Tubulin-specific chaperone A from Pneumocystis poses a problem of mixed chemistry. The site combines helices with loops, and its greasy side chains lie among charged ones, so a partner must cover hydrophobic surface without stranding charges away from water. The binder here is a 72-residue minibinder.

Target sequence: MGLKLDFSEKQKSEMDSDDKNISSIHFSHSSGSSQAPSARELEIKIGTIKRLIRDLSVYKEELKTEEDRYLKWKEDGEDEYVLRKQKQVINECWRMIPDTERRLAYALEKLRQDQMEGKITEEDIFCVETMVKEAGIVIEHSR

Starting binder: NMSVKEAMMILMEARDEAKATKDVELAKETLEGAKELLEIVKQNPAKYRLAIELLNFMIEKAEELIEKIENQ

Predicted structure:
């Protein structure tokens, strides 16, 4: 019957406790504070990986769609000029996929280097590992 | 009582199962669960900055999955 997430009513309003009250107490101290450089840098790297995952998924789906279209047009006896233009579309997809995979692999390697150098806090490790897993799924997904 | 990490793990497993079995109801439950957790963690965005990014991603993926299953 599906997924159940069990958050208490207290948890829903106070998840991980007193940040509302602590925020009001620290109002004057928090103005002008900057986040740690490593946390911001990690957020940017995760965002880059997310965009590359999306791009890779889109290109792989587009390739499948355009290949199916080419085969249907060829079976229907479509004009040779139209078929040649469609093959150019397919070839563009074929170029973009390896380029995107390479960029994603590079971004993942930089992230793994940060992890091995101890630059990723315990609080962030789960999210980093999740993004690495998601990227691996997309790279290994064949069309 | 469930931690944010535990909740996110459950959501990811449910999404993976929904995709593998083409179970649209489970995909919809995953979407709603991710939205619920997102509203909870947004109450402390400084602490949950990366979790918020990941949940936004999971919501996007769940919406795409539902659309794929319903359009097959």
């Amino acid at each position: 019957m599906g997924l159940k997430l069990d958050f208490s009513e207290k948890q829903k309003s106070e998840m991980d406790s007193d940040d509302k009250n602590i925020s009001s107490i620290h109002f004057s101290h928090s103005s002008g504070s900057s986040q740690a450089p490593s946390a911001r840098e990690l957020e940017i790297k995760i965002g880059t990986i997310k965009r590359l995952i999306r791009d890779l998924s889109v290109y792989k789906e587009e390739l499948k769609t355009e290949e199916d279209r080419y085969l249907k047009w060829k079976e229907d006896g479509e004009d040779e000029y139209v078929l040649r233009k469609q093959k150019q579309v397919i070839n563009e997809c074929w170029r973009m996929i390896p380029d995107t995979e390479r960029r994603l692999a590079y971004a993942l390697e930089k992230l793994r280097q940060d992890q091995m150098e101890g630059k990723i806090t315990e609080e962030d490790i789960f999210c980093v590992e999740t993004m690495v897993k998601e990227a691996g799924i997309v790279i290994e997904h064949s069309r | 009582n469930m931690s944010v990490k535990e909740a996110m793990m459950i959501l990811m497993e449910a999404r993976d199962e929904a995709k593998a079995t083409k179970d649209v109801e489970l995909a919809k439950e995953t979407l709603e669960g991710a939205k619920e957790l997102l509203e909870i963690v947004k109450q402390n965005p400084a602490k949950y900055r990366l979790a918020i990014e990941l949940l936004n991603f999971m919501i996007e993926k769940a919406e795409e999955l539902i659309e794929k299953i319903e359009n097959q």

Every structure and every effect on binding below is a model's best guess, and none is measured. Each step mutates the parent sequence, the best design so far, and is compared with it. Only improvements carry forward.

Q: How does p.Ile40Val + p.Gln43Arg affect recognition of the target?

A: Predicted recognition looks essentially the same. In the binder's second helix, Ile40 lies against target Phe7, Lys12 and Met15, while the shorter valine keeps only Met15. Binder residue 43 trades a glancing contact with target Lys12 for one with Met15, and the binder shifts, to no net benefit.

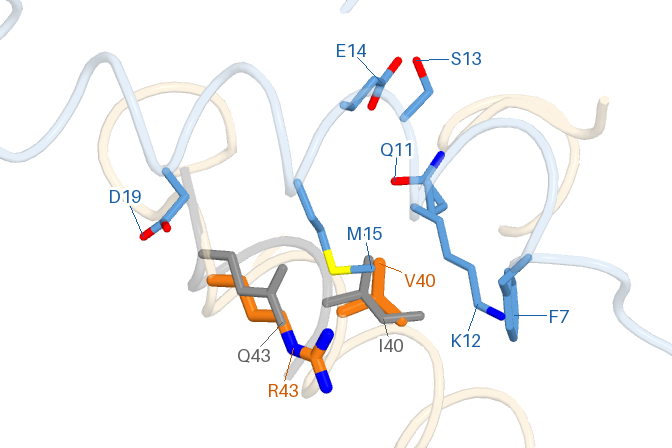
The p.Ile40Val + p.Gln43Arg site near target Phe7, Lys12 and Met15, with old side chains gray, new ones orange and target residues blue. Each close-up shows one of several predicted models, with close polar atoms joined by dashes; a bond that most other predictions lack is treated as absent in the text.

Q: Is p.Glu53Tyr an upgrade over the parent sequence?

A: No, it is a predicted downgrade. Glu53, in the binder's third helix, forms a salt bridge with target Lys50 but sits near the like charge of target Glu43. With tyrosine, the model cannot place the binder reliably. Losing the bridge or adding a bulky ring could be responsible.

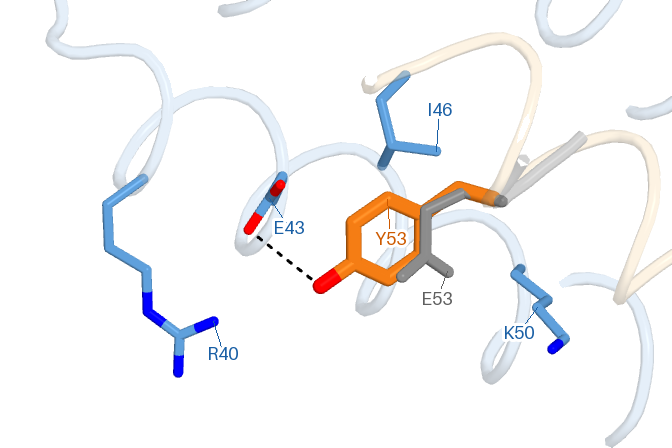
The p.Glu53Tyr site beside target Glu43, Ile46 and Lys50.

Q: Does binding rise after p.Ala7Phe + p.Ile40Met?

A: No, predicted binding stays flat. In the binder's first helix, the new ring keeps alanine's contact with target Phe7 and adds Gln11. Binder Met40 exchanges target Phe7 and Lys12 for Ser8 and Gln11, retaining Met15. Contacts are rearranged without evident gain.

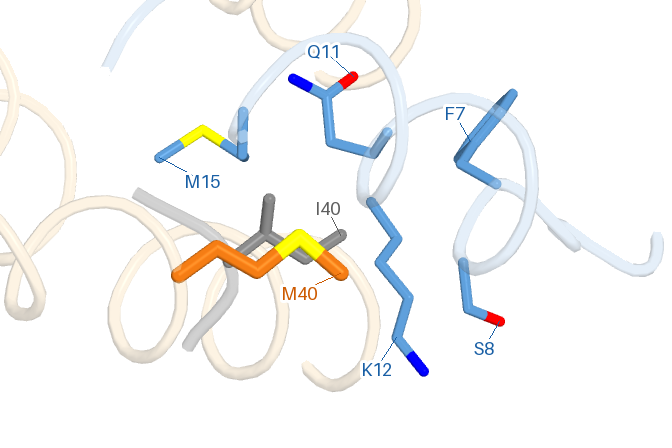
The p.Ile40Met site with target Phe7, Ser8, Gln11, Lys12 and Met15.

Q: Does p.Glu36Val + p.Phe57Tyr compromise binding?

A: No, modelled binding is intact, though no better. Valine in the binder's second helix meets target Phe7, which glutamate only grazed. In the third helix, tyrosine keeps phenylalanine's contacts with target Lys50, Ile53 and Glu134, and adds a hydrogen bond to Glu134. However, the binder moves and its Val4 leaves target Met15, so gains and losses may cancel.

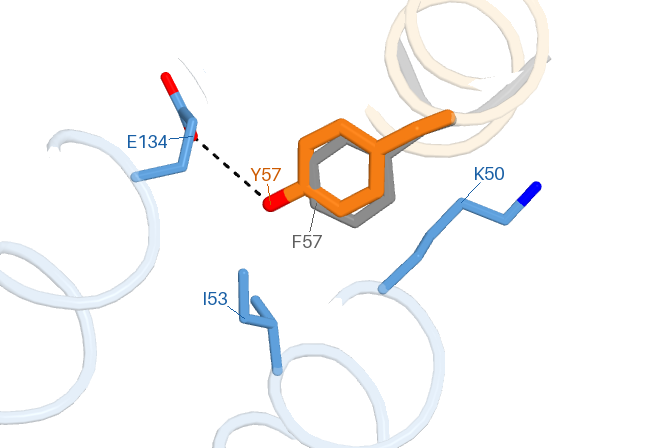
The p.Phe57Tyr site with target Lys50, Ile53 and Glu134.

Q: What does p.Met12His + p.Glu53Tyr do to recognition?

A: Recognition is predicted to suffer. Met12, in the binder's first helix, rests on target Thr130, and histidine is more rigid and polar. No dependable complex emerges, but binder Tyr53 already had that effect alone, so the histidine cannot be judged.

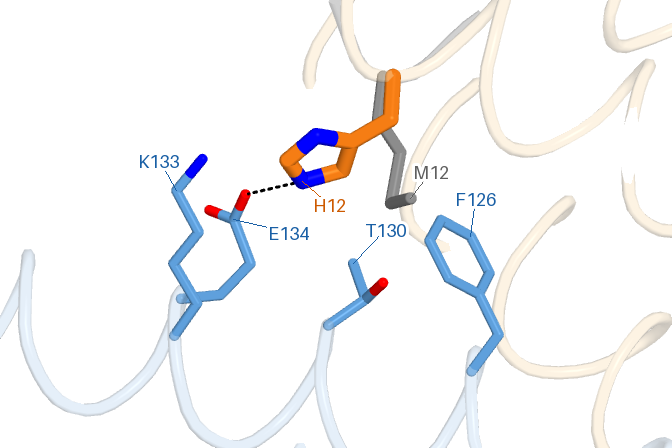
The p.Met12His site near target Phe126, Thr130, Lys133 and Glu134.

Q: Does p.Ala7Leu improve on the parent sequence?

A: No, the prediction is a sideways move. Leucine touches target Phe7 just as alanine does, and binder Glu36 settles against the same ring. Extra hydrophobic bulk seems tolerated here but unrewarded.

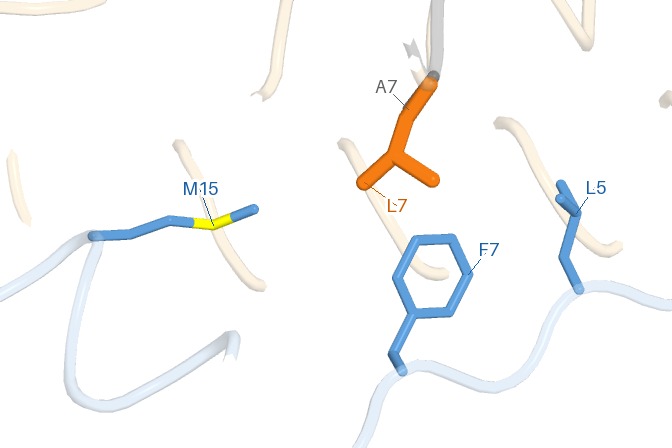
The p.Ala7Leu site near target Leu5, Phe7 and Met15.

Q: Does binding go up with p.Glu53Ile?

A: Yes, predicted binding rises, and this becomes the parent sequence. The binder gives up its salt bridge to target Lys50, escapes the repulsion of target Glu43 and gains a hydrophobic contact with target Ile46. Tyrosine also removed the charge yet fared worse, which suggests that the position suits a compact aliphatic side chain.

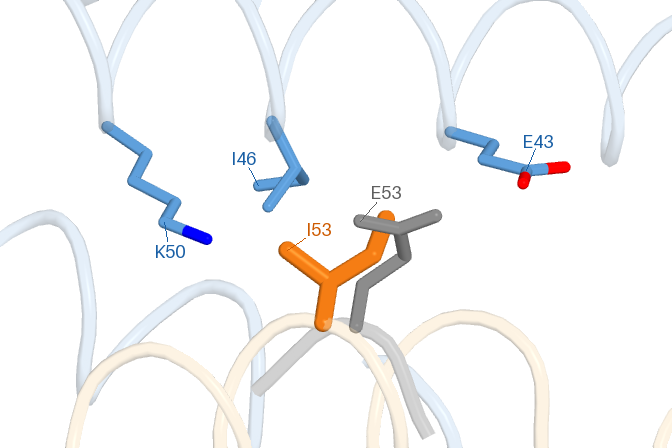
The p.Glu53Ile site beside target Glu43, Ile46 and Lys50.

Q: Is binding harmed by p.Phe57Tyr?

A: No, it is predicted to strengthen, and the mutation is kept. The ring still lies against target Lys50, Ile53 and Glu134, and its hydroxyl can donate a hydrogen bond to Glu134, a plausible source of the gain. The earlier neutral result came with binder Val36 and Glu53 present, so the benefit may depend on context.

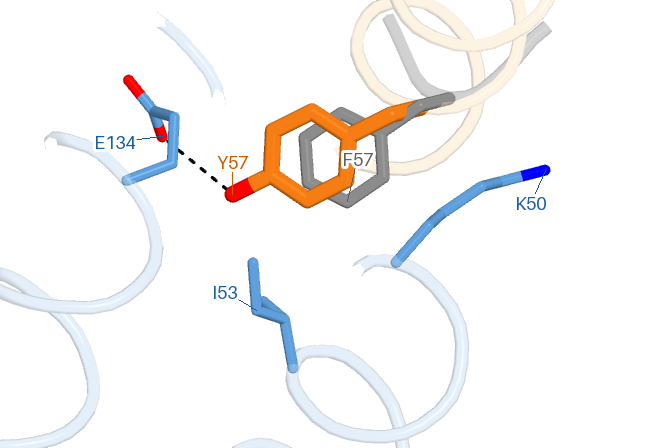
The p.Phe57Tyr site with target Lys50, Ile53 and Glu134.

Q: How does recognition respond to p.Leu50Tyr?

A: Predicted recognition suffers badly. Leu50, in the binder's third helix, nestles among target Leu42, Glu43, Ile46, Asp124 and Cys127. With tyrosine, the model finds no convincing arrangement. The space between these target helices is probably too tight for a long, polar-tipped ring.

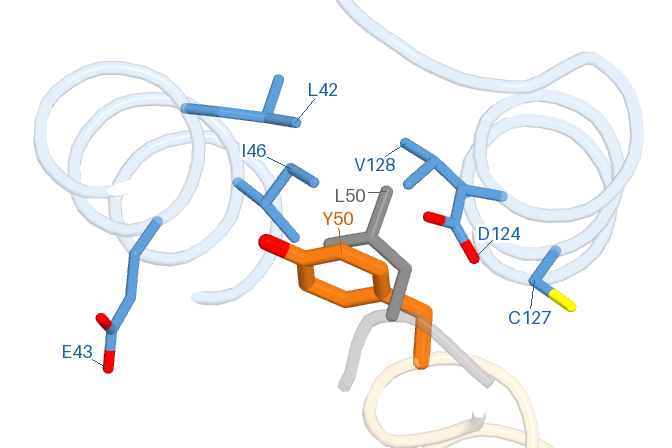
The p.Leu50Tyr site among target Leu42, Glu43, Ile46, Asp124 and Cys127.

Q: Is p.Lys47Asn + p.Glu64Trp an upgrade?

A: No, it is a large predicted downgrade. Lys47, in a binder loop, lies against the oppositely charged target Glu123, and asparagine loses that contact. Binder residue 64, in the third helix, has no stable target partner before or after. The binder shifts, its Leu50 leaving target Leu42 and Glu43, and its Ile53 leaving target Ile46. The lysine may help seat this helix, but the tryptophan could also be to blame.

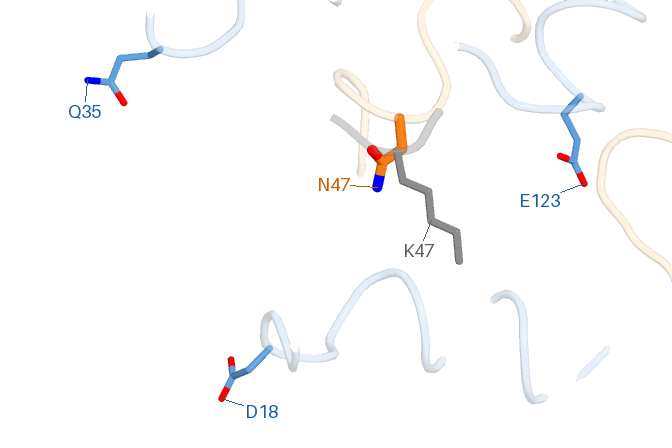
The p.Lys47Asn site near target Asp18, Gln35 and Glu123.

Q: Does binding increase after p.Leu26His + p.Leu50Glu?

A: No, predicted binding falls sharply, leaving no trustworthy model of the complex. Leu26, in the binder's second helix, only brushes target Met1 and Leu3. Glutamate at binder position 50 would push a negative charge into a greasy pocket bordered by target Glu43 and Asp124. That is the likelier culprit, though neither mutation is tested alone.

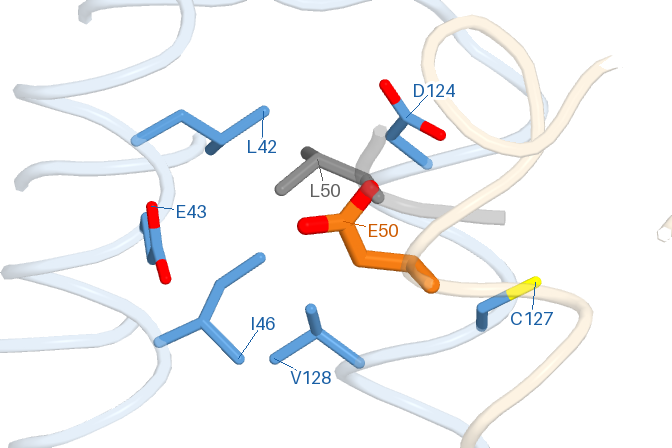
The p.Leu50Glu site among target Leu42, Glu43, Ile46, Asp124 and Cys127.

Q: Does p.Glu36Ala weaken binding?

A: No, predicted binding holds about level. Glutamate and alanine both merely skim target Phe7, so this binder side chain appears to contribute little.

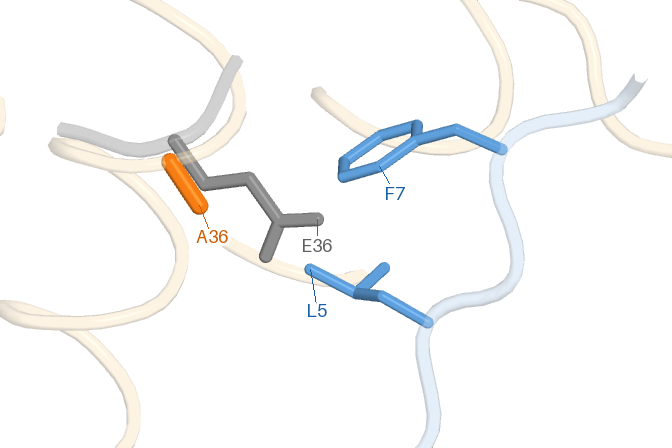
The p.Glu36Ala site near target Leu5 and Phe7.

Q: What is the effect of p.Met8Phe + p.Leu50Ile on recognition?

A: Predicted recognition improves greatly, and both mutations join the parent sequence. In the binder's first helix, Met8 touches target Phe126 and Cys127, whereas phenylalanine covers Phe126 and Thr130. Binder Ile50 keeps target Leu42, Ile46, Asp124 and Cys127, exchanges Glu43 for Ile120, and adds a hydrogen bond from its backbone to Asp124. The binder repositions, and its Met2 pairs backbone to backbone with target Asp6. Better hydrophobic fit is a reasonable explanation, but the credit cannot be divided between the mutations.

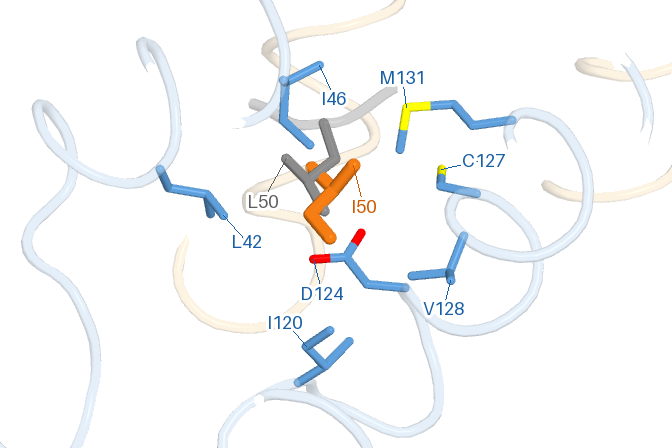
The p.Leu50Ile site among target Leu42, Ile46, Ile120, Asp124 and Cys127.

Q: Does p.Ala7Gln + p.Ala14Gly beat the parent sequence?

A: No, it is computed to be a sideways move. These alanines of the binder's first helix touch target Phe7 and Leu3 respectively, and neither replacement keeps a lasting contact. The binder shifts, its Met2 losing hydrogen bonds to target Asp6 and Gln11 while its Met9 gains target Thr130. The contacts do not explain why so little changes.

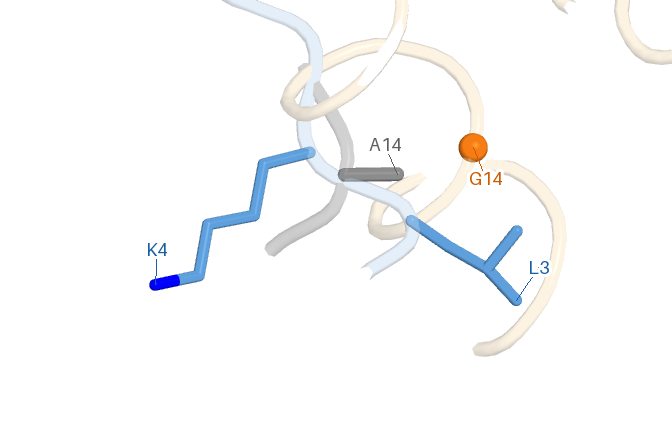
The p.Ala14Gly site near target Leu3 and Lys4.

Q: Does binding climb with p.Glu13Lys?

A: No, predicted binding stays about flat. Neither residue at this position in the binder's first helix engages the target consistently, which may be why reversing the charge matters little. The salt bridge from binder Lys47 to target Glu123 disappears without evident cost, so it may be dispensable here.

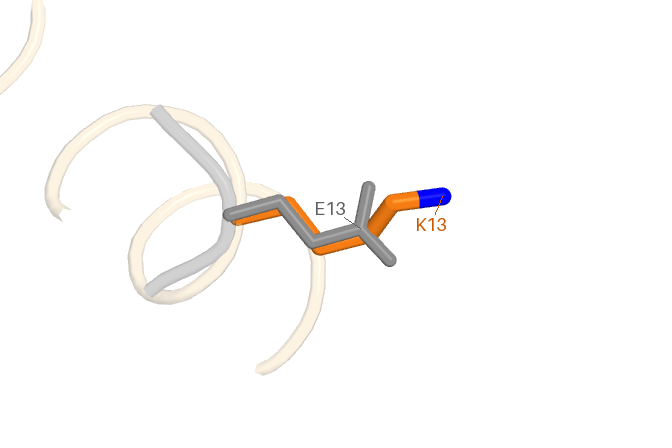
The p.Glu13Lys site, with no target residue close enough to draw.

Q: Does p.Ile10Ala compromise binding?

A: No, binding is expected to remain about the same. Ile10, in the binder's first helix, lies against target Leu3 and Leu5, which alanine scarcely reaches. New contacts from binder Met2 to target Asp6 and binder Ile40 to target Met15 may compensate.

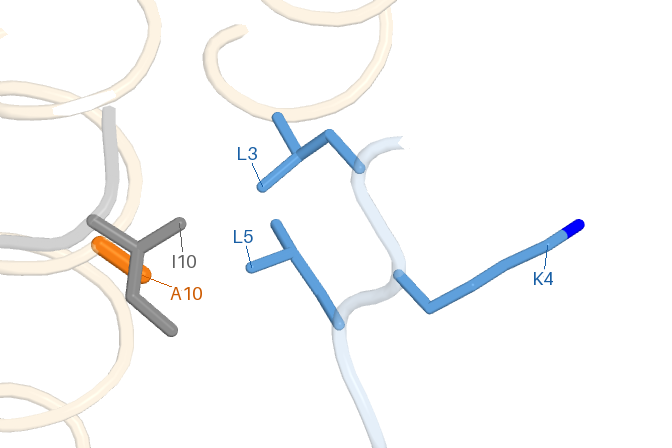
The p.Ile10Ala site near target Leu3, Lys4 and Leu5.

The best design carries p.Met8Phe + p.Leu50Ile + p.Glu53Ile + p.Phe57Tyr. It is predicted to bind far better than the starting binder, with a confidently modelled interface.

Final binder: NMSVKEAFMILMEARDEAKATKDVELAKETLEGAKELLEIVKQNPAKYRIAIILLNYMIEKAEELIEKIENQ

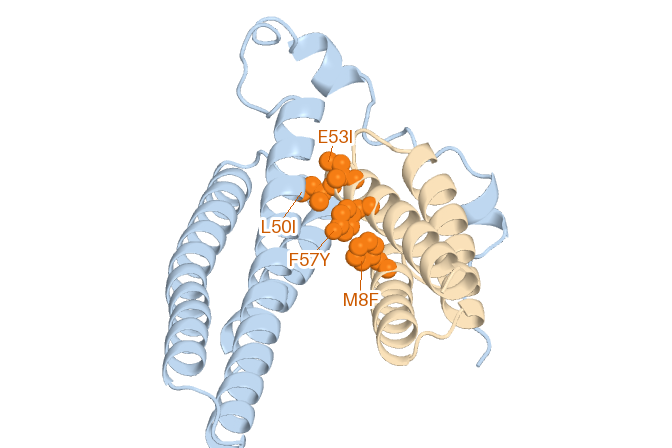
The whole final complex, with the target pale blue, the binder pale orange and side chains that differ from the start as orange spheres.

The predictions favor compact aliphatic side chains on the binder's third helix: Ile50 among target Leu42, Ile46, Ile120 and Cys127, Ile53 against target Ile46, and the unchanged Leu54 beside them. Binder Phe8 over target Phe126 and Thr130 is favored together with Ile50. Tyrosine is preferred at binder position 57, although in the final complex it touches only target Lys50 and its hydrogen bond to Glu134 is gone. Binder Lys47, near target Asp19 and Glu123, is prudent to keep.

The binder also covers target Leu3, Leu5 and Phe7, but the mutations tried at binder positions 7, 10, 14, 36 and 40 make little predicted difference. The predictions argue against tyrosine at binder positions 50 and 53, against combining Asn47 with Trp64 and, more tentatively, against a negative charge at position 50.